Swapping side chains in a minibinder against a Streptomyces nucleotidyl transferase

The binder covered a patch of strands, loops and helix on its target, a Streptomyces nucleotidyl transferase of the AbiEii/AbiGii toxin family. This surface mixed exposed aromatic rings with polar and charged side chains, and the 67-residue binder laid two helices across it.

Target sequence: MDDLHRQLIRIGLDALAEDYGYALAGGYAVQAHRIVNRVSDDVDLFAPFGRASREMEQAAERITTAYEAAGYTVEQVHLTPTYTRLNVTDAALGAQSKVELVAEFLHHTPVDSDLGPVLHRDDVASGKTSALFTRAEVRDAIDVAG

Starting binder: SSEERELMRELEREERELLEKFDELEAMLEEFYESGGEGPFTLEDLRERFEEFKREYRSFIRKLRRI

Modelled complex:
Amino acid sequence: MDDLHRQLIRIGLDALAEDYGYALAGGYAVQAHRIVNRVSDDVDLFAPFGRASREMEQAAERITTAYEAAGYTVEQVHLTPTYTRLNVTDAALGAQSKVELVAEFLHHTPVDSDLGPVLHRDDVASGKTSALFTRAEVRDAIDVAG
Amino acid sequence: SSEERELMRELEREERELLEKFDELEAMLEEFYESGGEGPFTLEDLRERFEEFKREYRSFIRKLRRI
């Protein structure tokens, strides 16, 4: 994990974990649990659906303020009740990353890390299969129902 | 583009409908607890509706994240 993404994760979770319930998700959560080693250009932060869908605007404002205070430039690309997409730029280095806030169904308490809370492995596995889910989701739903 | 704006408006409408449905599910859950399980619907009814809602939301959020 490069220094930019490490900083964006740390600042983001410092801003959102305690007051809004956000935890690290996506590629860096997969990497944190050593499920697969993959490169990610995105920072994904998830919070429980009920909270996130009611607090998304405030969470987006909080994290934007935190990134700006750290010297980053922030462009808000999307803001809806369930989803925020930010483009965060380090102008001095000419580097940019996408940061996403997502309302999601989390079934387990996030686990602590040196960067902040990370989705529980079982919630990460659900998110990972979500990317591949469209090919197998009918089979899995049938098996679970059985 | 106008196609992207139309897609975004459609997704925003879908999101409002999903949030309304979620509010309804929360109200049903609250009624179930307040009645001690003796209301007009069972825990199994609630479980089925919530699982359907999760499937609908997952389909929606997948679309929204792609734009």
């Amino acid at each position: 994990m490069d220094d930019l993404h490490r900083q964006l994760i740390r600042i983001g979770l410092d801003a959102l974990a305690e007051d809004y319930g956000y935890a690290l998700a996506g590629g860096y959560a997969v990497q944190a649990h050593r499920i697969v080693n993959r490169v990610s250009d995105d920072v994904d932060l998830f919070a429980p659906f009920g909270r996130a869908s009611r607090e998304m605007e405030q969470a987006a404002e909080r994290i934007t303020t935190a990134y700006e205070a750290a010297g980053y430039t922030v462009e808000q690309v999307h803001l809806t009740p369930t989803y925020t997409r930010l483009n965060v730029t380090d102008a001095a280095l000419g580097a940019q990353s996408k940061v996403e806030l997502v309302a999601e169904f989390l079934h387990h308490t996030p686990v602590d890390s040196d960067l902040g809370p990370v989705l529980h492995r079982d919630d990460v596995a659900s998110g990972k299969t979500s990317a591949l889910f469209t090919r197998a989701e009918v089979r899995d739903a049938i098996d679970v129902a059985g | 583009s106008s196609e992207e704006r139309e897609l975004m408006r459609e997704l925003e409408r879908e999101e409002r409908e999903l949030l309304e449905k979620f509010d309804e599910l929360e109200a049903m859950l609250e009624e179930f607890y307040e009645s001690g399980g003796e209301g007009p619907f069972t825990l199994e009814d609630l479980r089925e509706r919530f699982e359907e809602f999760k499937r609908e939301y997952r389909s929606f959020i997948r679309k929204l994240r792609r734009i």

All structures and binding outcomes here came from computer modelling, not measurement. Each trial made swaps in the binder and was compared with the parent sequence, the best design up to that point.

Trial 1. E15P+Y57Q+R62S produced much looser predicted binding than the parent sequence, and no reliable complex emerged. Binder Glu15 had hydrogen-bonded to target Thr80 and Thr82, while binder Tyr57 had lain against target Phe49, Thr82, Ala103 and Phe105. Proline disrupts helices and glutamine lacks a ring, so either could have been responsible. Binder Arg62 had no lasting contact to lose.

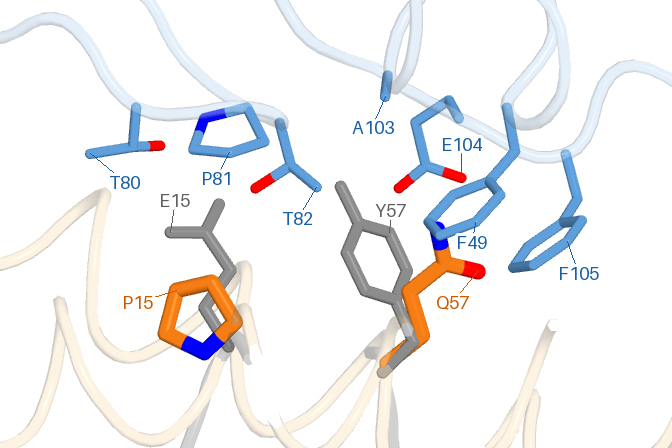
Y57Q and E15P on the earlier pose near target Phe49, Thr82 and Phe105, with old side chains gray, new ones orange and target residues blue. These views use one predicted model apiece and draw its polar contacts as dashes; the discussion ignores those that don't recur across predictions.

Trial 2. In the computational screen, E26D+Y57A+R66Q was predicted to weaken binding greatly, again without a dependable pose. Alanine removed the binder's Tyr57 ring, and aspartate shortened binder Glu26, which had formed a salt bridge with target Arg54. Binder Arg66 had only grazed the target. The lost ring was a plausible, unproven cause.

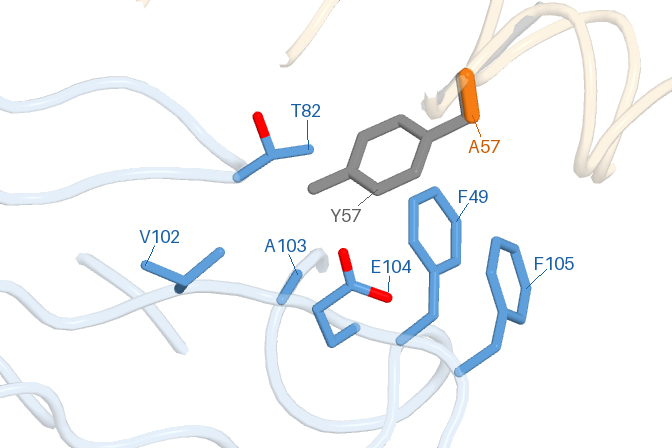
Y57A on the earlier pose, near target Phe49, Ala103 and Phe105.

Trial 3. For modelled binding, R65S was highly detrimental. Binder Arg65, near the end of the second helix, had paired with target Asp44 and Glu100 and rested against target Tyr83 and Val102. Serine kept only the backbone hydrogen bond to target Arg85, suggesting that arginine's reach and positive charge mattered.

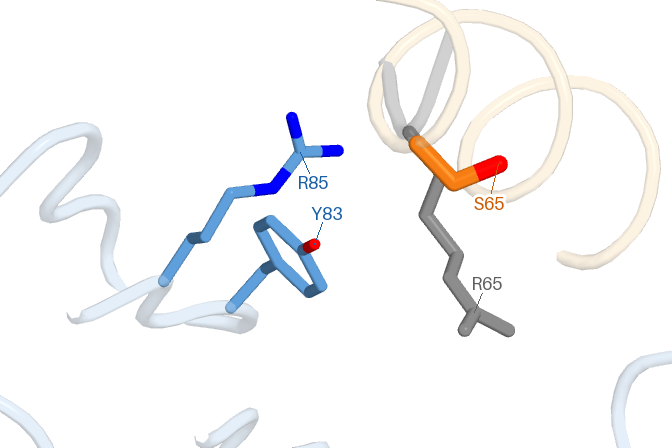
R65S beside target Tyr83 and Arg85.

Trial 4. F22L+R62I+L64M gave looser predicted binding. In the binder's first helix, Phe22 had covered target Phe49 and Gly50, whereas leucine reached only Phe49. Binder Met64 still met target Tyr83, and Ile62 found no partner. The salt bridge from binder Glu26 also vanished, so thinner packing was only one possible explanation.

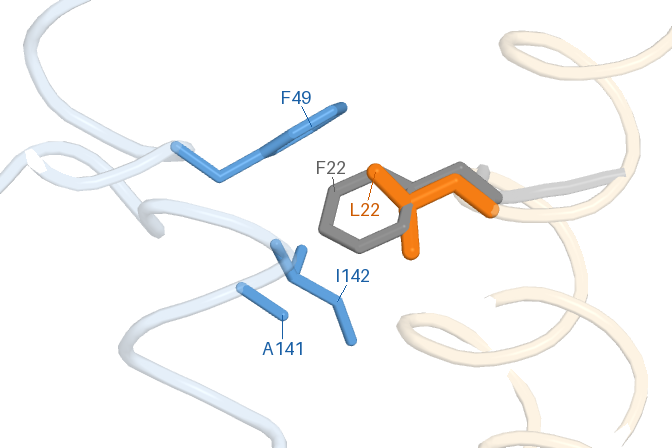
F22L near target Phe49 and Ile142.

Trial 5. F50N+R58F+R62N was predicted to weaken binding sharply and left the pose uncertain. Binder Phe50 had touched target Phe105, and binder Arg58 had formed a salt bridge with target Glu104. The swaps put a polar group in a greasy contact and an uncharged ring opposite an acid, and either mismatch might have hurt.

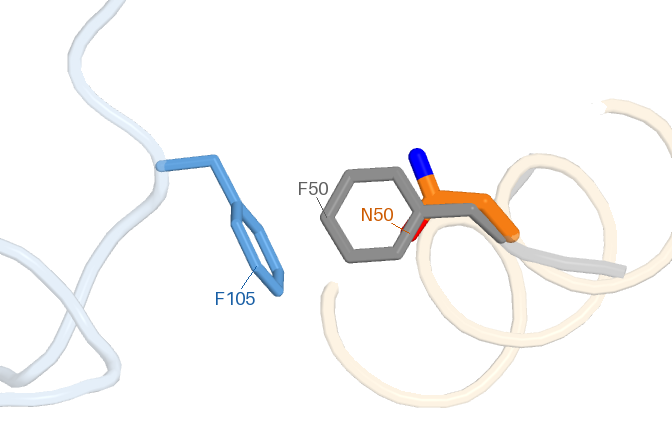
F50N on the earlier pose, beside target Phe105.

Trial 6. I67V was beneficial for computed binding and entered the parent sequence. At the binder's tip, Ile67 had made a backbone hydrogen bond to target Arg85; the smaller valine merely brushed target His78 and Arg85. These contacts did not explain the gain.

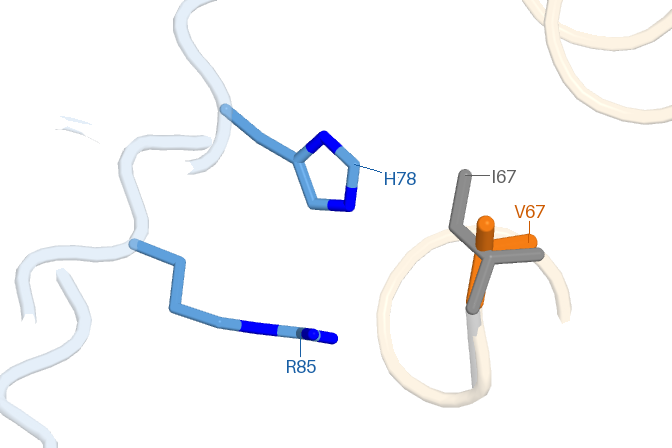
I67V near target His78 and Arg85.

Trial 7. R65A produced far looser predicted binding. Alanine still touched target Tyr83 and kept the backbone bond to target Arg85, but both salt bridges disappeared. The pose shifted, and binder Ile61 left target Val102. As with serine, a short neutral side chain apparently could not replace arginine.

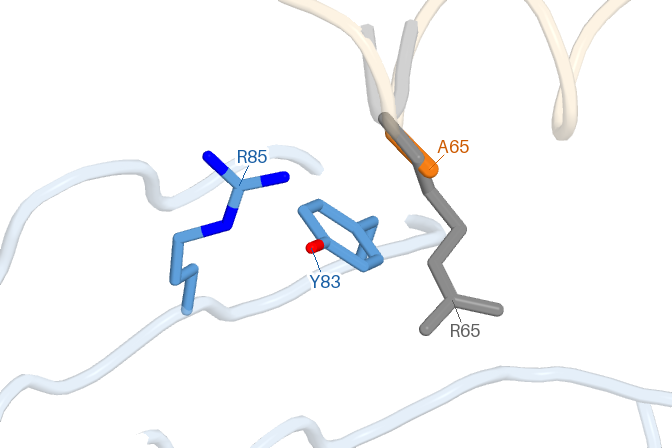
R65A beside target Tyr83 and Arg85.

Trial 8. E15G+L64V+R65Q was predicted to weaken binding severely, with no trustworthy pose. Glycine removed the binder's Glu15 side chain and tends to loosen helices, valine shortened the residue facing target Tyr83, and glutamine removed the charge facing target Asp44 and Glu100. Their effects could not be separated.

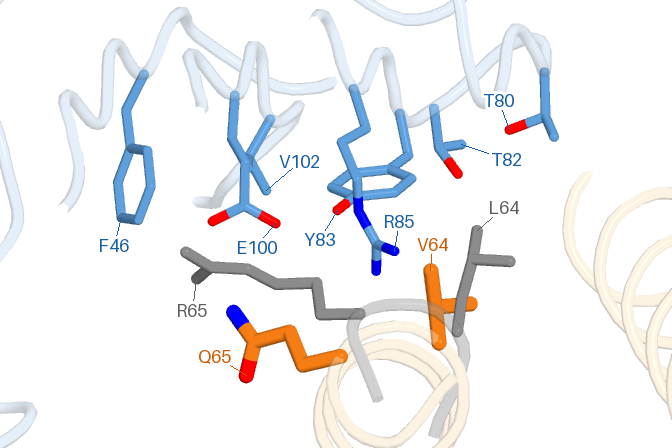
R65Q and L64V on the earlier pose, near target Tyr83, Arg85 and Glu100.

Trial 9. For predicted binding, F22Y+K54I+Y57F was strongly detrimental. Binder Tyr22 and Ile54 both touched target Phe105, and Ile54 also reached target Thr129. Binder Phe57 preserved tyrosine's packing but, lacking the hydroxyl, lost the hydrogen bond to the backbone of target Ala103. That bond may have helped position the binder, whose pose shifted.

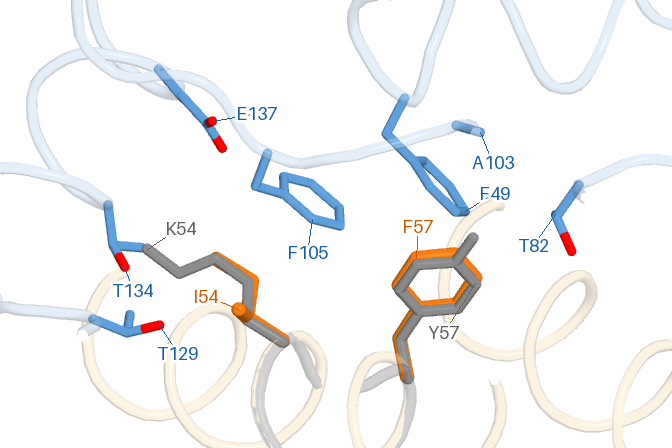
Y57F and K54I near target Phe49, Ala103, Phe105 and Thr129.

Trial 10. D23E+R55E+R65Q gave looser modelled binding. Binder Glu23 lost the salt bridge that aspartate had made with target Arg54, and binder position 55 stayed out of contact. Binder Gln65 hydrogen-bonded to target Glu100 but formed neither salt bridge. That partial substitute might explain why the decline was milder than with serine or alanine.

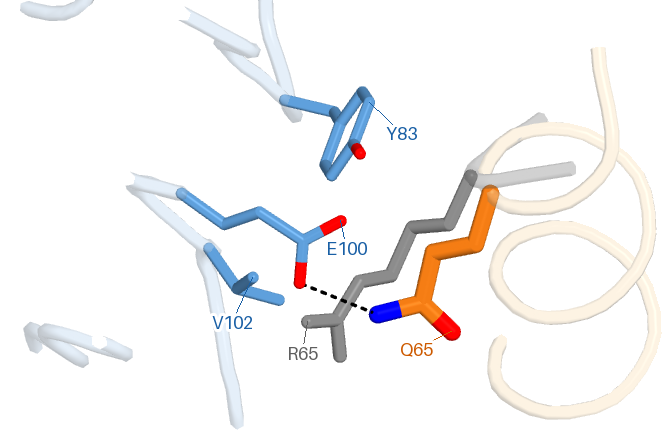
R65Q near target Tyr83, Glu100 and Val102.

Trial 11. K54I+F60W+L64I was predicted to strengthen binding, and all three swaps joined the parent sequence. Binder Phe60 had scarcely reached target Thr82, whereas the larger tryptophan lay against target Tyr83, as did binder Ile64. Binder Ile54 offered target Phe105 a nonpolar neighbour. The pose shifted, bringing binder Leu29 onto target Val138 and Ile142 and binder Tyr33 onto target Arg135. Broader packing may have outweighed the loss of binder Asp23's salt bridge.

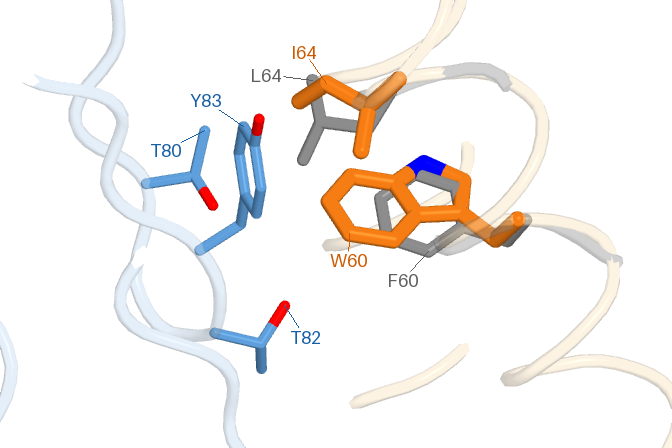
L64I and F60W near target Thr80, Thr82 and Tyr83.

Trial 12. W60N was roughly neutral for computed binding and was not kept. Asparagine lost the contact with target Tyr83, while binder Asp23 regained its salt bridge and binder Arg65 reached target Phe46. The tryptophan thus seemed dispensable, perhaps because other contacts compensated.

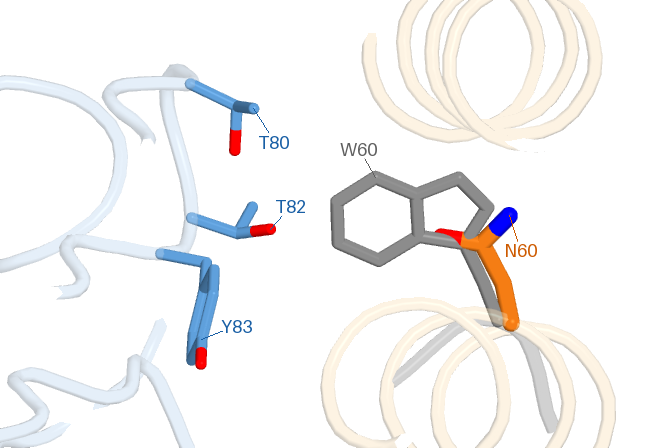
W60N near target Thr80, Thr82 and Tyr83.

Trial 13. E15T+E26A+R66W produced much looser predicted binding and no convincing complex. Threonine was probably too short to reproduce binder Glu15's hydrogen bonds to target Thr80 and Thr82. However, alanine also removed an acid that could pair with target Arg54, and tryptophan added bulk near target Arg85.

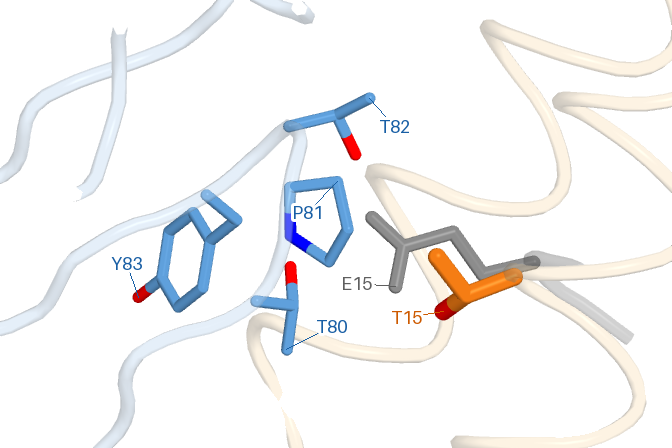
E15T on the earlier pose, near target Thr80, Pro81 and Thr82.

Trial 14. L19I+Y57W+I61Q was predicted to weaken binding greatly. Binder Ile19 slid from target Phe49 toward Thr82. Binder Trp57 kept much of tyrosine's packing but lost target Thr82 and the hydrogen bond to target Ala103. Polar binder Gln61 hardly met target Val102, which isoleucine had covered along with Tyr83. A larger ring apparently could not offset these losses.

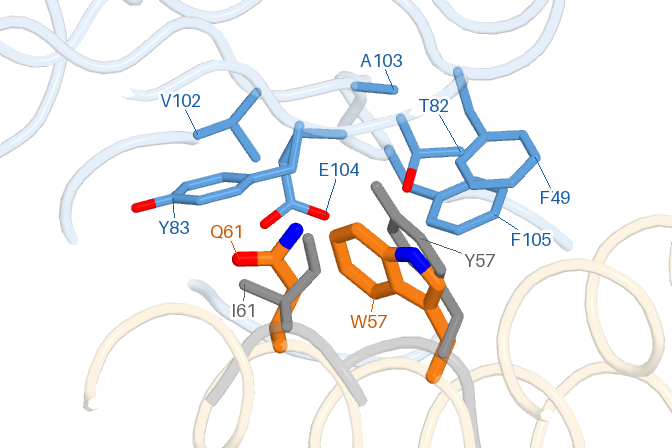
Y57W and I61Q near target Phe49, Tyr83, Val102 and Ala103.

Trial 15. For modelled binding, F22Y+Y33K+I61L was beneficial, and it became the parent sequence. Binder Tyr22 kept target Phe49 and Phe105 and traded Ile142 for Gly50. Binder Lys33 gave up tyrosine's contacts with target Arg135 and Arg139, and binder Leu61 held only target Val102. The contacts offered no clear reason for the gain. With F22Y and K54I both now accepted, Y57F became the likeliest culprit in trial 9.

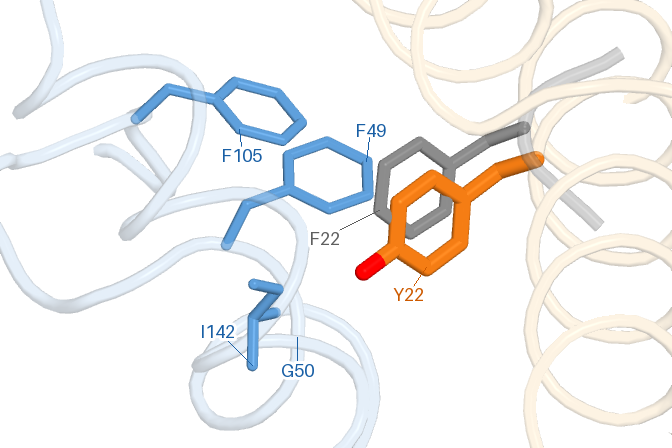
F22Y near target Phe49, Gly50, Phe105 and Ile142.

Trial 16. L19E gave looser predicted binding. Binder Leu19 had rested on target Phe49 and Pro81, but glutamate only skimmed Pro81. Binder Glu15, one helical turn away, also lost its hydrogen bonds to target Thr80 and Thr82. A charge on this nonpolar patch probably unsettled both sets of contacts.

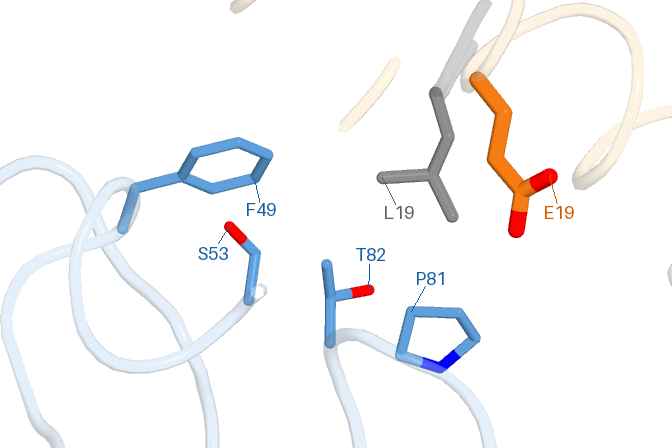
L19E near target Phe49, Pro81 and Thr82.

The best design came from trial 15 and carried F22Y+Y33K+K54I+F60W+I61L+L64I+I67V. It was predicted to bind far better than the starting binder, with a confidently modelled interface.

Final binder: SSEERELMRELEREERELLEKYDELEAMLEEFKESGGEGPFTLEDLRERFEEFIREYRSWLRKIRRV

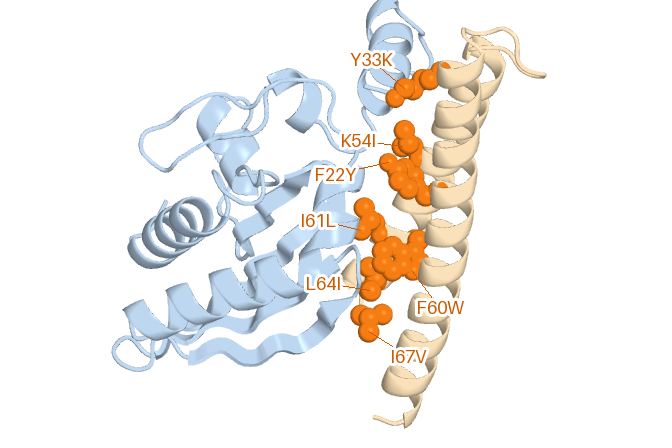
The final complex, with the target pale blue, the binder pale orange and changed side chains as orange spheres.

Overall, the predictions favored a nonpolar centre edged by polar contacts. Single swaps gave the firmest evidence: arginine at binder position 65 to reach target Asp44 and Glu100, leucine at 19 against target Phe49 and Pro81, and valine over isoleucine at 67. Combined swaps suggested keeping binder Tyr57 for its ring and its hydrogen bond to target Ala103, binder Glu15 for target Thr80 and Thr82, and, more tentatively, binder Arg58 for target Glu104.

The preferred designs also placed an aromatic ring at binder position 22 and nonpolar side chains at 54, 61 and 64, facing target Phe49, Phe105, Val102 and Tyr83 respectively. Binder position 60 tolerated a small polar residue. The changes to avoid, by these predictions, were shortening or neutralizing binder Arg65, putting an acid at 19, and probably replacing Tyr57 or Glu15.